The binder covers a largely helical surface of an HTH araC/xylS-type domain-containing protein from an unclassified Chryseobacterium, along with the loop at that target's C-terminal end. It is an 88-residue minibinder that meets the target mainly through its third and fourth helices. All structures and binding effects described here are computed, not measured in a laboratory.

Target sequence: MSKEIGTDYQLIAAIQKHILQHKGTVSSKDLENFSGYSERHLERKFEDYLGISPKKYTNIIRLHYFLSLMNQGISKENLTTLSYRAGYSDQSHLIREFKKNIGLTPKQYVKTENKMAVNFIEL

Starting binder sequence: MREEIKKAVEEIKKLIKEGKAEEAKKLFVETLKKYPNLSKEEAEELLFLNASIVGKFEKEGKTLEALRFLRIVYKIMPHFGKGFEPLD

This is the structural model for those sequences.
């Protein structure tokens, strides 16, 4: 059933758009239900065509969403509230993911004033 | 798809295959700046390439570069309709 390149392209594009539309707040089960394909199938196709798993892509999108919320509301909300809004289970979960992917805690990131991901307004 | 964009897409694909993620990123950005009014087909191709370049940066451990480049996807997303508007 469908090893055609056009079908794989359409599947990957649909999954990408779904993840983006939900700001990375989707689970593997959500992607299975959305696409009708197993997690293993989706993982294989994403790796083959994009060189990154759906999970890793989703995590990067969610992290970007968190950064945008932090930049907008850092003076009005604490990290616990922002963590929940970005779809993390709690502040500790956010900190682990942020450090694993960025190499810094959110606090360290703000201290370095590195705002590239959320302050890129012009190309 | 417009021939000018097709040509740029093929060059970006070549740079990605050669492991030249920074050059691919630069050409991608230039292409998007030069042709801001994308058809749906053109937007889908660029979305695919954006994710490929993000994947390259992520595999190299350059997550900050991946995040920086990912933001550009918000210039592509409006061509897909409601629910894809850029974050402010």
């Amino acid at each position: 059933m469908s090893k055609e390149i056009g079908t794989d392209y359409q599947l990957i594009a649909a999954i990408q758009k779904h993840i983006l539309q939900h700001k990375g707040t989707v689970s593997s089960k959500d992607l299975e239900n959305f696409s009708g394909y197993s997690e293993r199938h989706l993982e294989r196709k994403f790796e083959d065509y994009l060189g990154i798993s759906p999970k890793k892509y989703t995590n990067i999108i969610r992290l970007h969403y968190f950064l945008s919320l932090m930049n907008q509301g850092i003076s009005k909300e604490n990290l616990t509230t922002l963590s929940y809004r970005a779809g993390y289970s709690d502040q500790s979960h956010l900190i682990r993911e942020f450090k694993k992917n960025i190499g810094l805690t959110p606090k360290q990131y703000v201290k370095t004033e590195n705002k590239m991901a959320v302050n890129f307004i012009e190309l | 798809m417009r021939e000018e964009i097709k040509k740029a897409v093929e060059e970006i694909k070549k740079l990605i295959k050669e492991g030249k993620a920074e050059e691919a990123k630069k050409l991608f950005v230039e292409t998007l700046k030069k042709y801001p009014n994308l058809s749906k087909e053109e937007a889908e191709e660029l979305l695919f390439l954006n994710a490929s370049i993000v994947g390259k940066f992520e595999k190299e451990g350059k997550t900050l570069e991946a995040l920086r480049f990912l933001r550009i996807v918000y210039k592509i997303m409006p061509h897909f309709g409601k629910g894809f508007e850029p974050l402010d």

Each round mutates the baseline, the best design so far, and is compared with it.

What happens on mutating glutamate 45 to proline in the binder's third helix? The design ranks lower. Glu45 hydrogen-bonds through its backbone to the target's Tyr9, which proline only grazes. Proline's tendency to distort helices may be responsible.

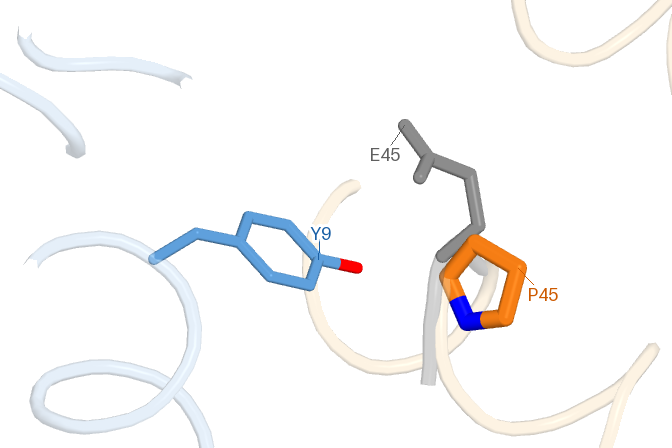
Glutamate 45 to proline beside target Tyr9, with the old side chain gray, the new one orange and target residues blue. Only one of the repeated predictions is pictured each time, with dashes for its possible hydrogen bonds; a bond that most other predictions lack is treated as absent in the text.

How does phenylalanine 48 to aspartate fare, in the same helix? Predicted binding is far weaker, and no reliable pose emerges. Phe48 rests against the target's Tyr9, Ile12, Tyr49 and Leu50, an oily patch where burying a charge is probably costly.

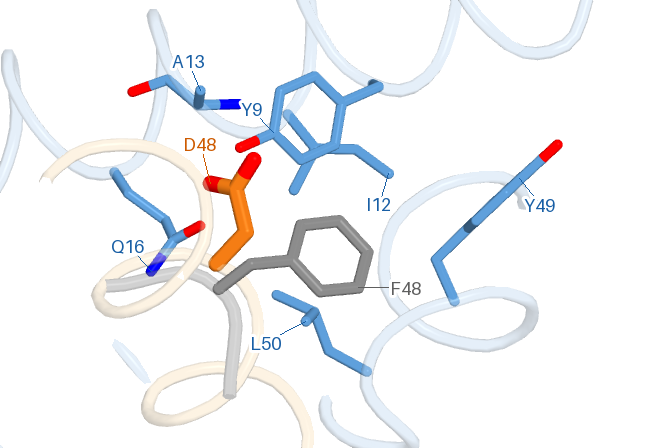
Phenylalanine 48 to aspartate, overlaid on the earlier pose, near target Tyr9, Ile12, Tyr49 and Leu50.

What about alanine 51 to arginine, a turn further along? The calculation strongly disfavors it and cannot place the binder confidently. Ala51 nestles against the target's Leu50 and Tyr57, where a long, charged side chain likely has no room.

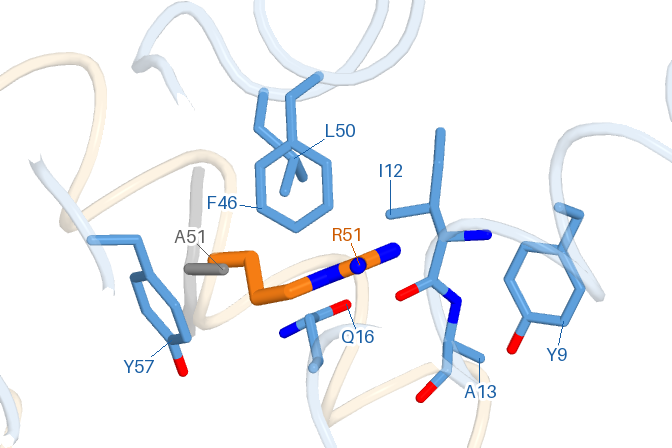
Alanine 51 to arginine, overlaid on the earlier pose, near target Leu50 and Tyr57.

What comes of arginine 71 to serine with phenylalanine 80 to arginine, both in the fourth helix? The rank is about the same, so the baseline stays. Binder position 71 trades the target's Phe120 for His64, while position 80 lets go of the target's Lys17. Neither original side chain seems essential, though opposing effects could cancel.

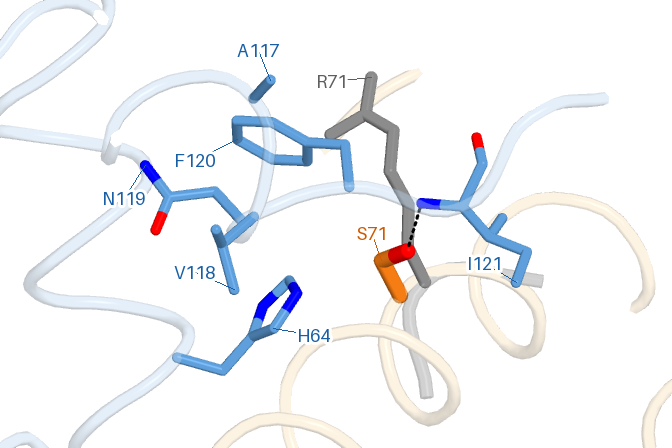
Arginine 71 to serine near target His64 and Phe120.

How does the binder respond to valine 29 to isoleucine in helix two and methionine 77 to glutamine in helix four? Predicted binding is essentially unchanged, and neither is kept. Val29 touches the target's Leu123 and Met77 its Leu20, while their replacements make no lasting contact. These contacts may matter little, or new packing of binder Ala51 and Val54 may compensate.

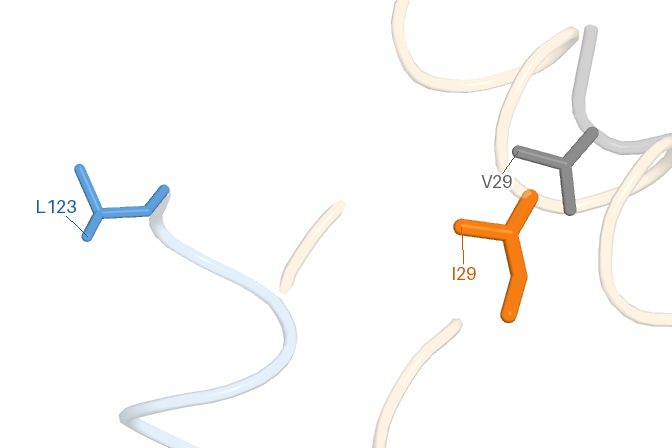
Valine 29 to isoleucine near target Leu123.

What follows from glutamate 44 to phenylalanine plus tyrosine 74 to phenylalanine? The pair ranks far lower, with no dependable pose. In the baseline, Glu44 contacts the target's Tyr9 and forms a salt bridge with its Lys17, while Tyr74 hydrogen-bonds to its His64. Phenylalanine offers neither a charge nor a hydroxyl, but the two losses cannot be separated.

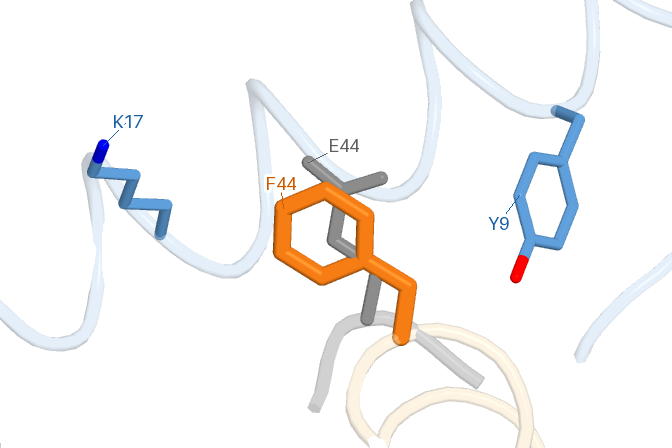
Glutamate 44 to phenylalanine near target Tyr9 and Lys17.

And valine 29 to tyrosine with alanine 51 to tryptophan? They are predicted to destabilize the complex severely, leaving its arrangement uncertain. Both add bulk, one near the target's Leu123 and the other against its Leu50 and Tyr57. Crowding at binder position 51 would fit the arginine result, although Tyr29 may contribute.

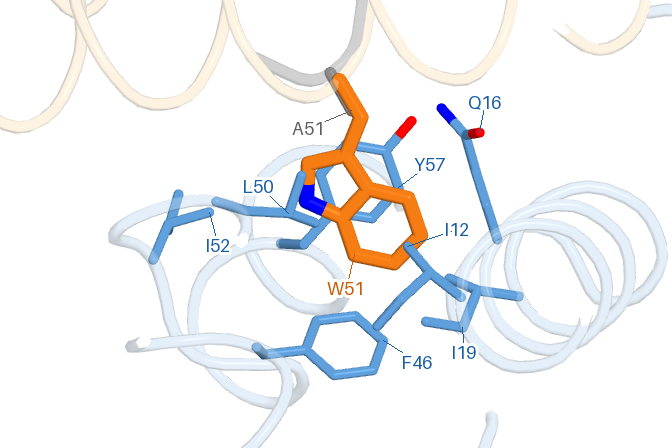
Alanine 51 to tryptophan near target Leu50, Ile52 and Tyr57.

Where do leucine 70 to methionine and glycine 83 to alanine leave the design? It underperforms in silico. Leu70, in helix four, sits against the target's Ile60, Ile61 and His64, which the more flexible methionine merely brushes. In the binder's tail loop, Ala83 loses glycine's faint contact with the target's Gln21 and Lys23. Looser packing or a stiffer loop could each be at fault.

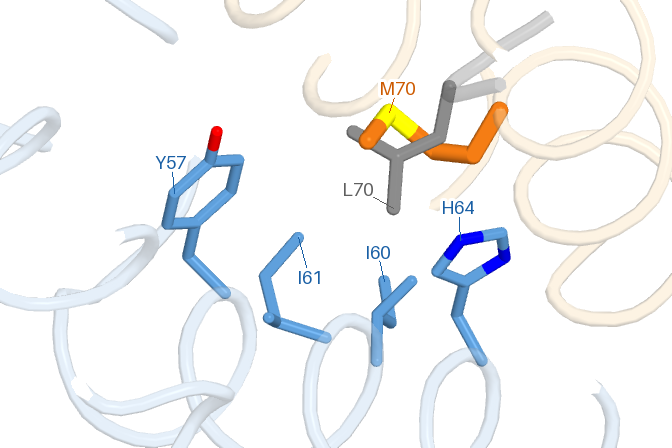
Leucine 70 to methionine near target Ile60, Ile61 and His64.

What does phenylalanine 84 to alanine do in that loop? Predicted binding is weaker. The ring lies against the target's Lys17 and Gln21, whereas alanine has no stable contact. Binder Leu87 also leaves the target's Lys23 and Tyr65, suggesting that the ring positions the tail.

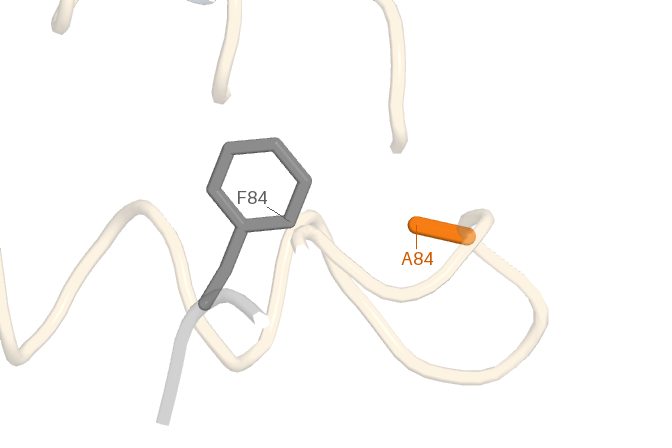
Phenylalanine 84 to alanine, with the old binder overlaid on the new pose and no target residue close enough to draw.

How do leucine 47 to phenylalanine and arginine 71 to phenylalanine fare together? They are heavily disfavored by the calculation, which finds no trustworthy pose. Leu47 fits against the target's Gln16 and Lys17, with a backbone hydrogen bond to Gln16, and Arg71 leans on its Phe120. Either rigid ring might be hard to accommodate.

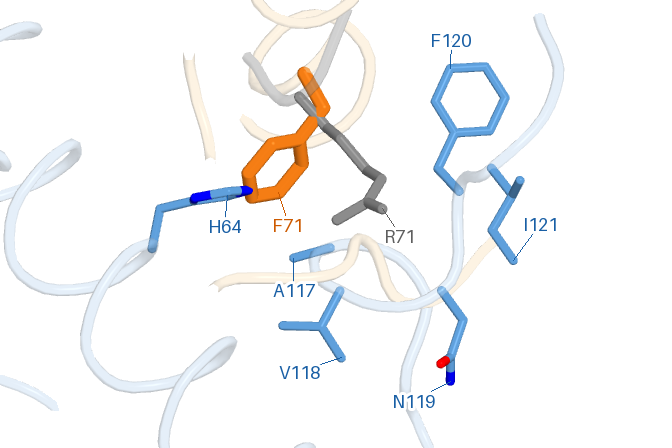
Arginine 71 to phenylalanine, overlaid on the earlier pose, near target His64, Asn119 and Phe120.

What is the effect of phenylalanine 84 to valine? The variant ranks lower. Valine touches the target's Lys23 instead of Lys17 and Gln21, and binder Leu87 loses the same partners as with alanine. A small hydrophobic group apparently cannot replace the ring's reach.

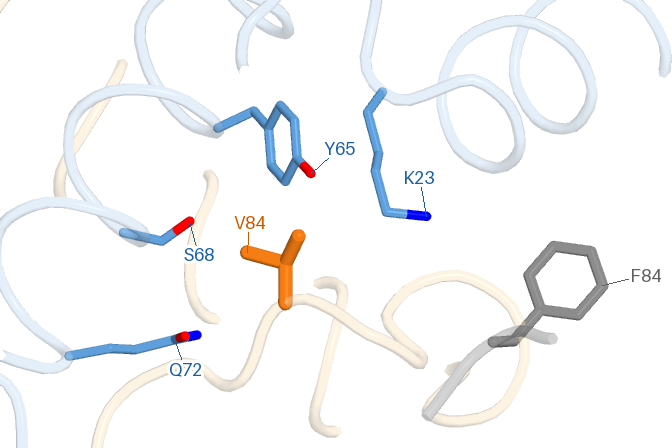
Phenylalanine 84 to valine, with the old binder overlaid on the new pose, near target Lys23, Tyr65 and Ser68.

What happens with lysine 75 to leucine in helix four? It ranks higher and becomes the baseline. Lysine hydrogen-bonds to the backbone of the target's Ile121 and rests on its Leu123, while leucine only skims Leu123. Binder Glu44 gains contact with the target's Ala13, but the contacts do not readily explain the improvement.

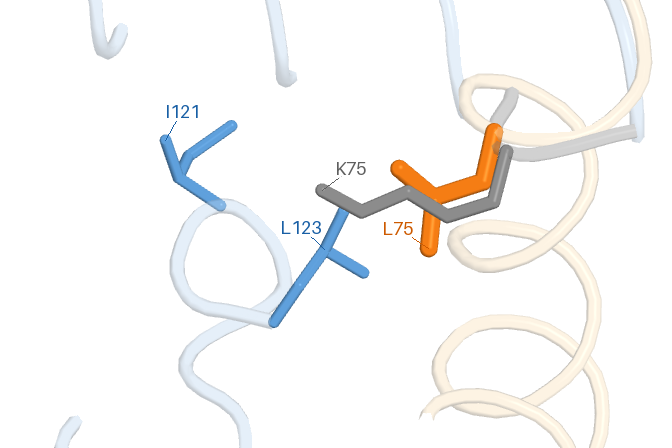
Lysine 75 to leucine near target Ile121 and Leu123.

What about glutamate 45 to glutamine with phenylalanine 48 to isoleucine? The pair outperforms the baseline in silico, and both are carried forward. Gln45 retains the backbone hydrogen bond to the target's Tyr9 and packs against it. Ile48 keeps the target's Tyr9 and Ile12 but gives up Tyr49 and Leu50, so this patch seems to accept a smaller hydrophobic residue. Binder Lys59 also gains a salt bridge to the target's Glu47. Neither mutation can be credited alone.

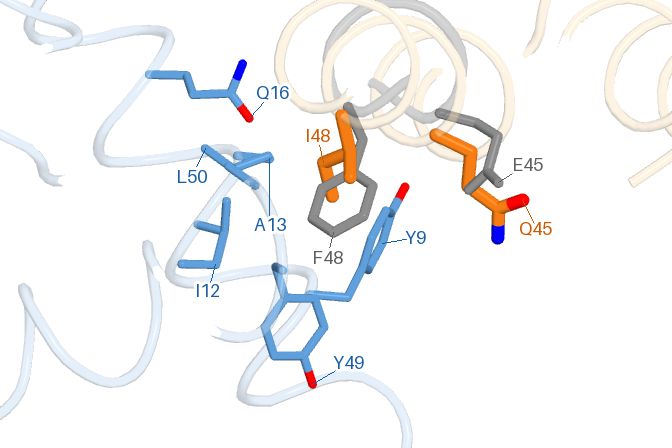
Phenylalanine 48 to isoleucine and glutamate 45 to glutamine near target Tyr9, Ile12, Tyr49 and Leu50.

How does lysine 33 to isoleucine combine with glutamate 44 to glutamine? Predicted binding is much weaker, with no settled pose. Lys33, in helix two, hardly reaches the target's Leu123, whereas Glu44 pairs with its Lys17. Glutamine keeps the shape but removes the charge, making the lost salt bridge a plausible cause, though Ile33 is not ruled out.

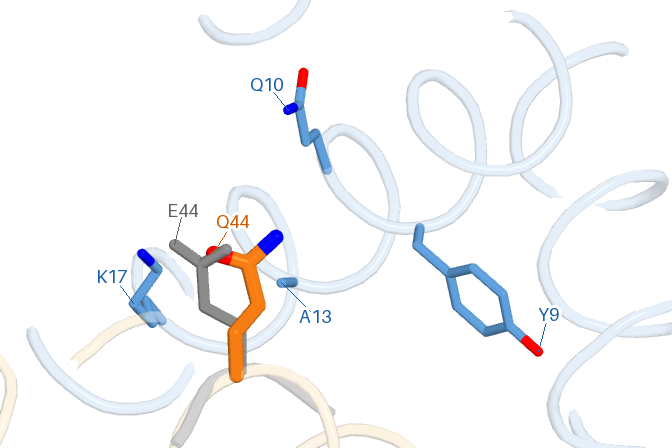
Glutamate 44 to glutamine near target Tyr9, Ala13 and Lys17.

What results from glycine 55 to alanine with arginine 71 to aspartate? They are predicted to stabilize the complex, and both join the baseline. In helix three, alanine packs against the target's Ile52, which glycine scarcely meets, and may also steady the helix. Arg71 lies along the target's His64, Phe120 and Leu123 and hydrogen-bonds to the Phe120 backbone. The shorter aspartate instead hydrogen-bonds to His64 and the backbone of target Asn119. Either change could supply the gain.

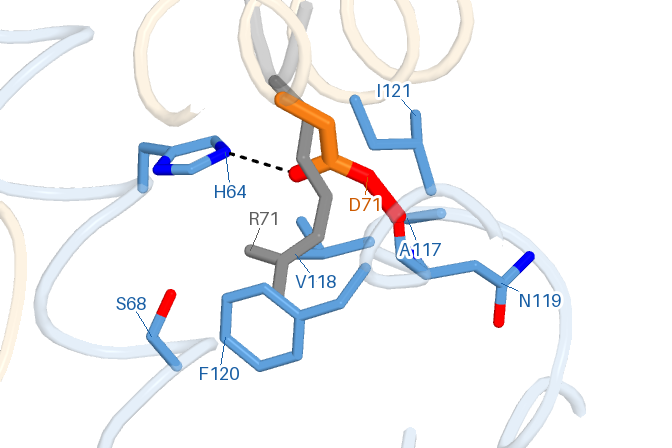
Arginine 71 to aspartate near target His64, Asn119 and Phe120.

What do leucine 70 to threonine and tyrosine 74 to threonine bring? The calculation disfavors them. Thr70 keeps the target's His64 but loses its Ile61. Tyr74 hydrogen-bonds to the target's His64 and Ser68 and packs against His64 and Phe120, while Thr74 just brushes the target's Ile121. The threonines are probably too short, though their separate costs are unknown.

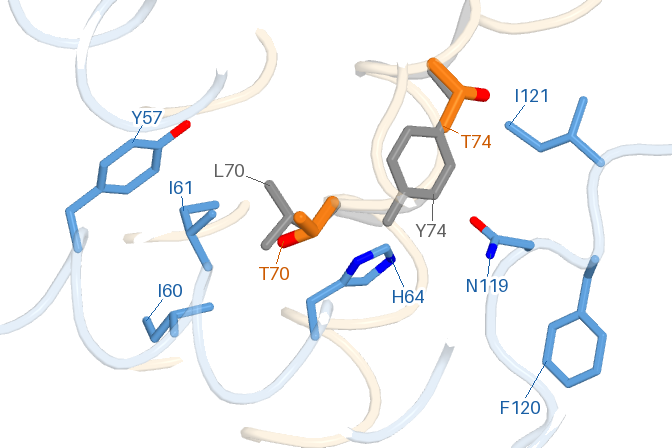
Leucine 70 to threonine and tyrosine 74 to threonine near target Ile61, His64, Phe120 and Ile121.

What does leucine 47 to phenylalanine do on its own? The design ranks far lower. The ring adds the target's Ala13 and Lys17 to leucine's partners, Gln16 and Leu20, but the backbone hydrogen bond to Gln16 disappears, as does the salt bridge from binder Glu44 to Lys17. The extra bulk seems to displace these polar interactions, and may also account for the earlier result with Phe71.

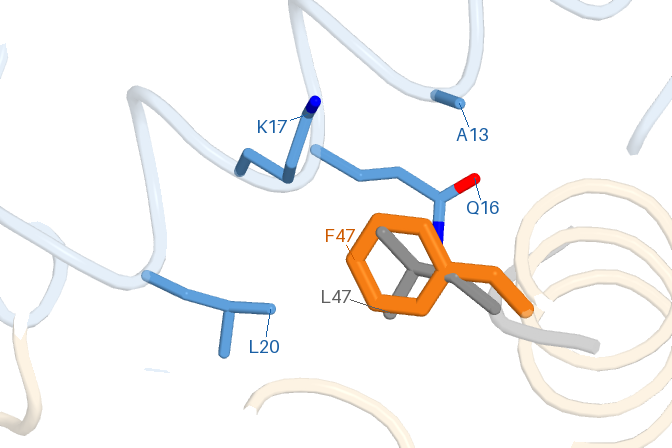
Leucine 47 to phenylalanine near target Ala13, Gln16, Lys17 and Leu20.

The best design overall carries glutamate 45 to glutamine, phenylalanine 48 to isoleucine, glycine 55 to alanine, arginine 71 to aspartate and lysine 75 to leucine. It ranks far higher than the start, and its interface is predicted with confidence.

Final binder sequence: MREEIKKAVEEIKKLIKEGKAEEAKKLFVETLKKYPNLSKEEAEQLLILNASIVAKFEKEGKTLEALRFLDIVYLIMPHFGKGFEPLD

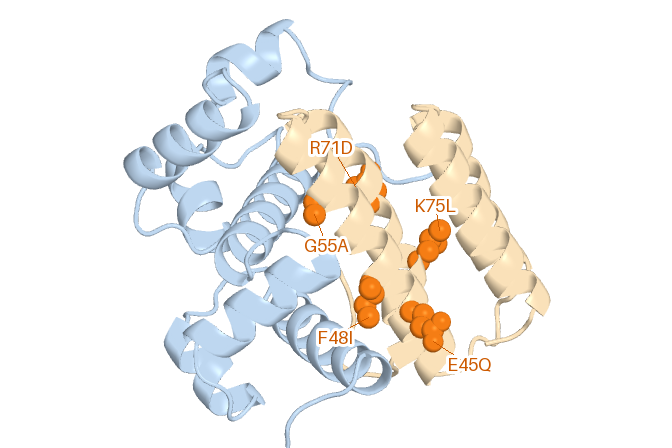
The final complex, with the target pale blue, the binder pale orange and side chains that differ from the start as orange spheres.

Against this target, the predictions favor a third helix with closely fitted nonpolar residues: Leu47 against the target's Gln16 and Leu20, a hydrophobic residue at 48 by its Tyr9 and Ile12, and small Ala51 against its Leu50 and Tyr57. Binder Glu44 appears to need its charge, opposite the target's Lys17. On the fourth helix, they favor Leu70 and Tyr74 around the target's His64, and Leu75 by its C-terminal loop. Gln45 with Ile48, and Ala55 with Asp71, are supported only as pairs. In the binder's tail, they prefer the Phe84 ring beside the target's Lys17 and Gln21.

The calculations argue against proline at binder position 45, aspartate at 48, added bulk at 47 or 51, and small side chains at 84 or at 70 and 74 together.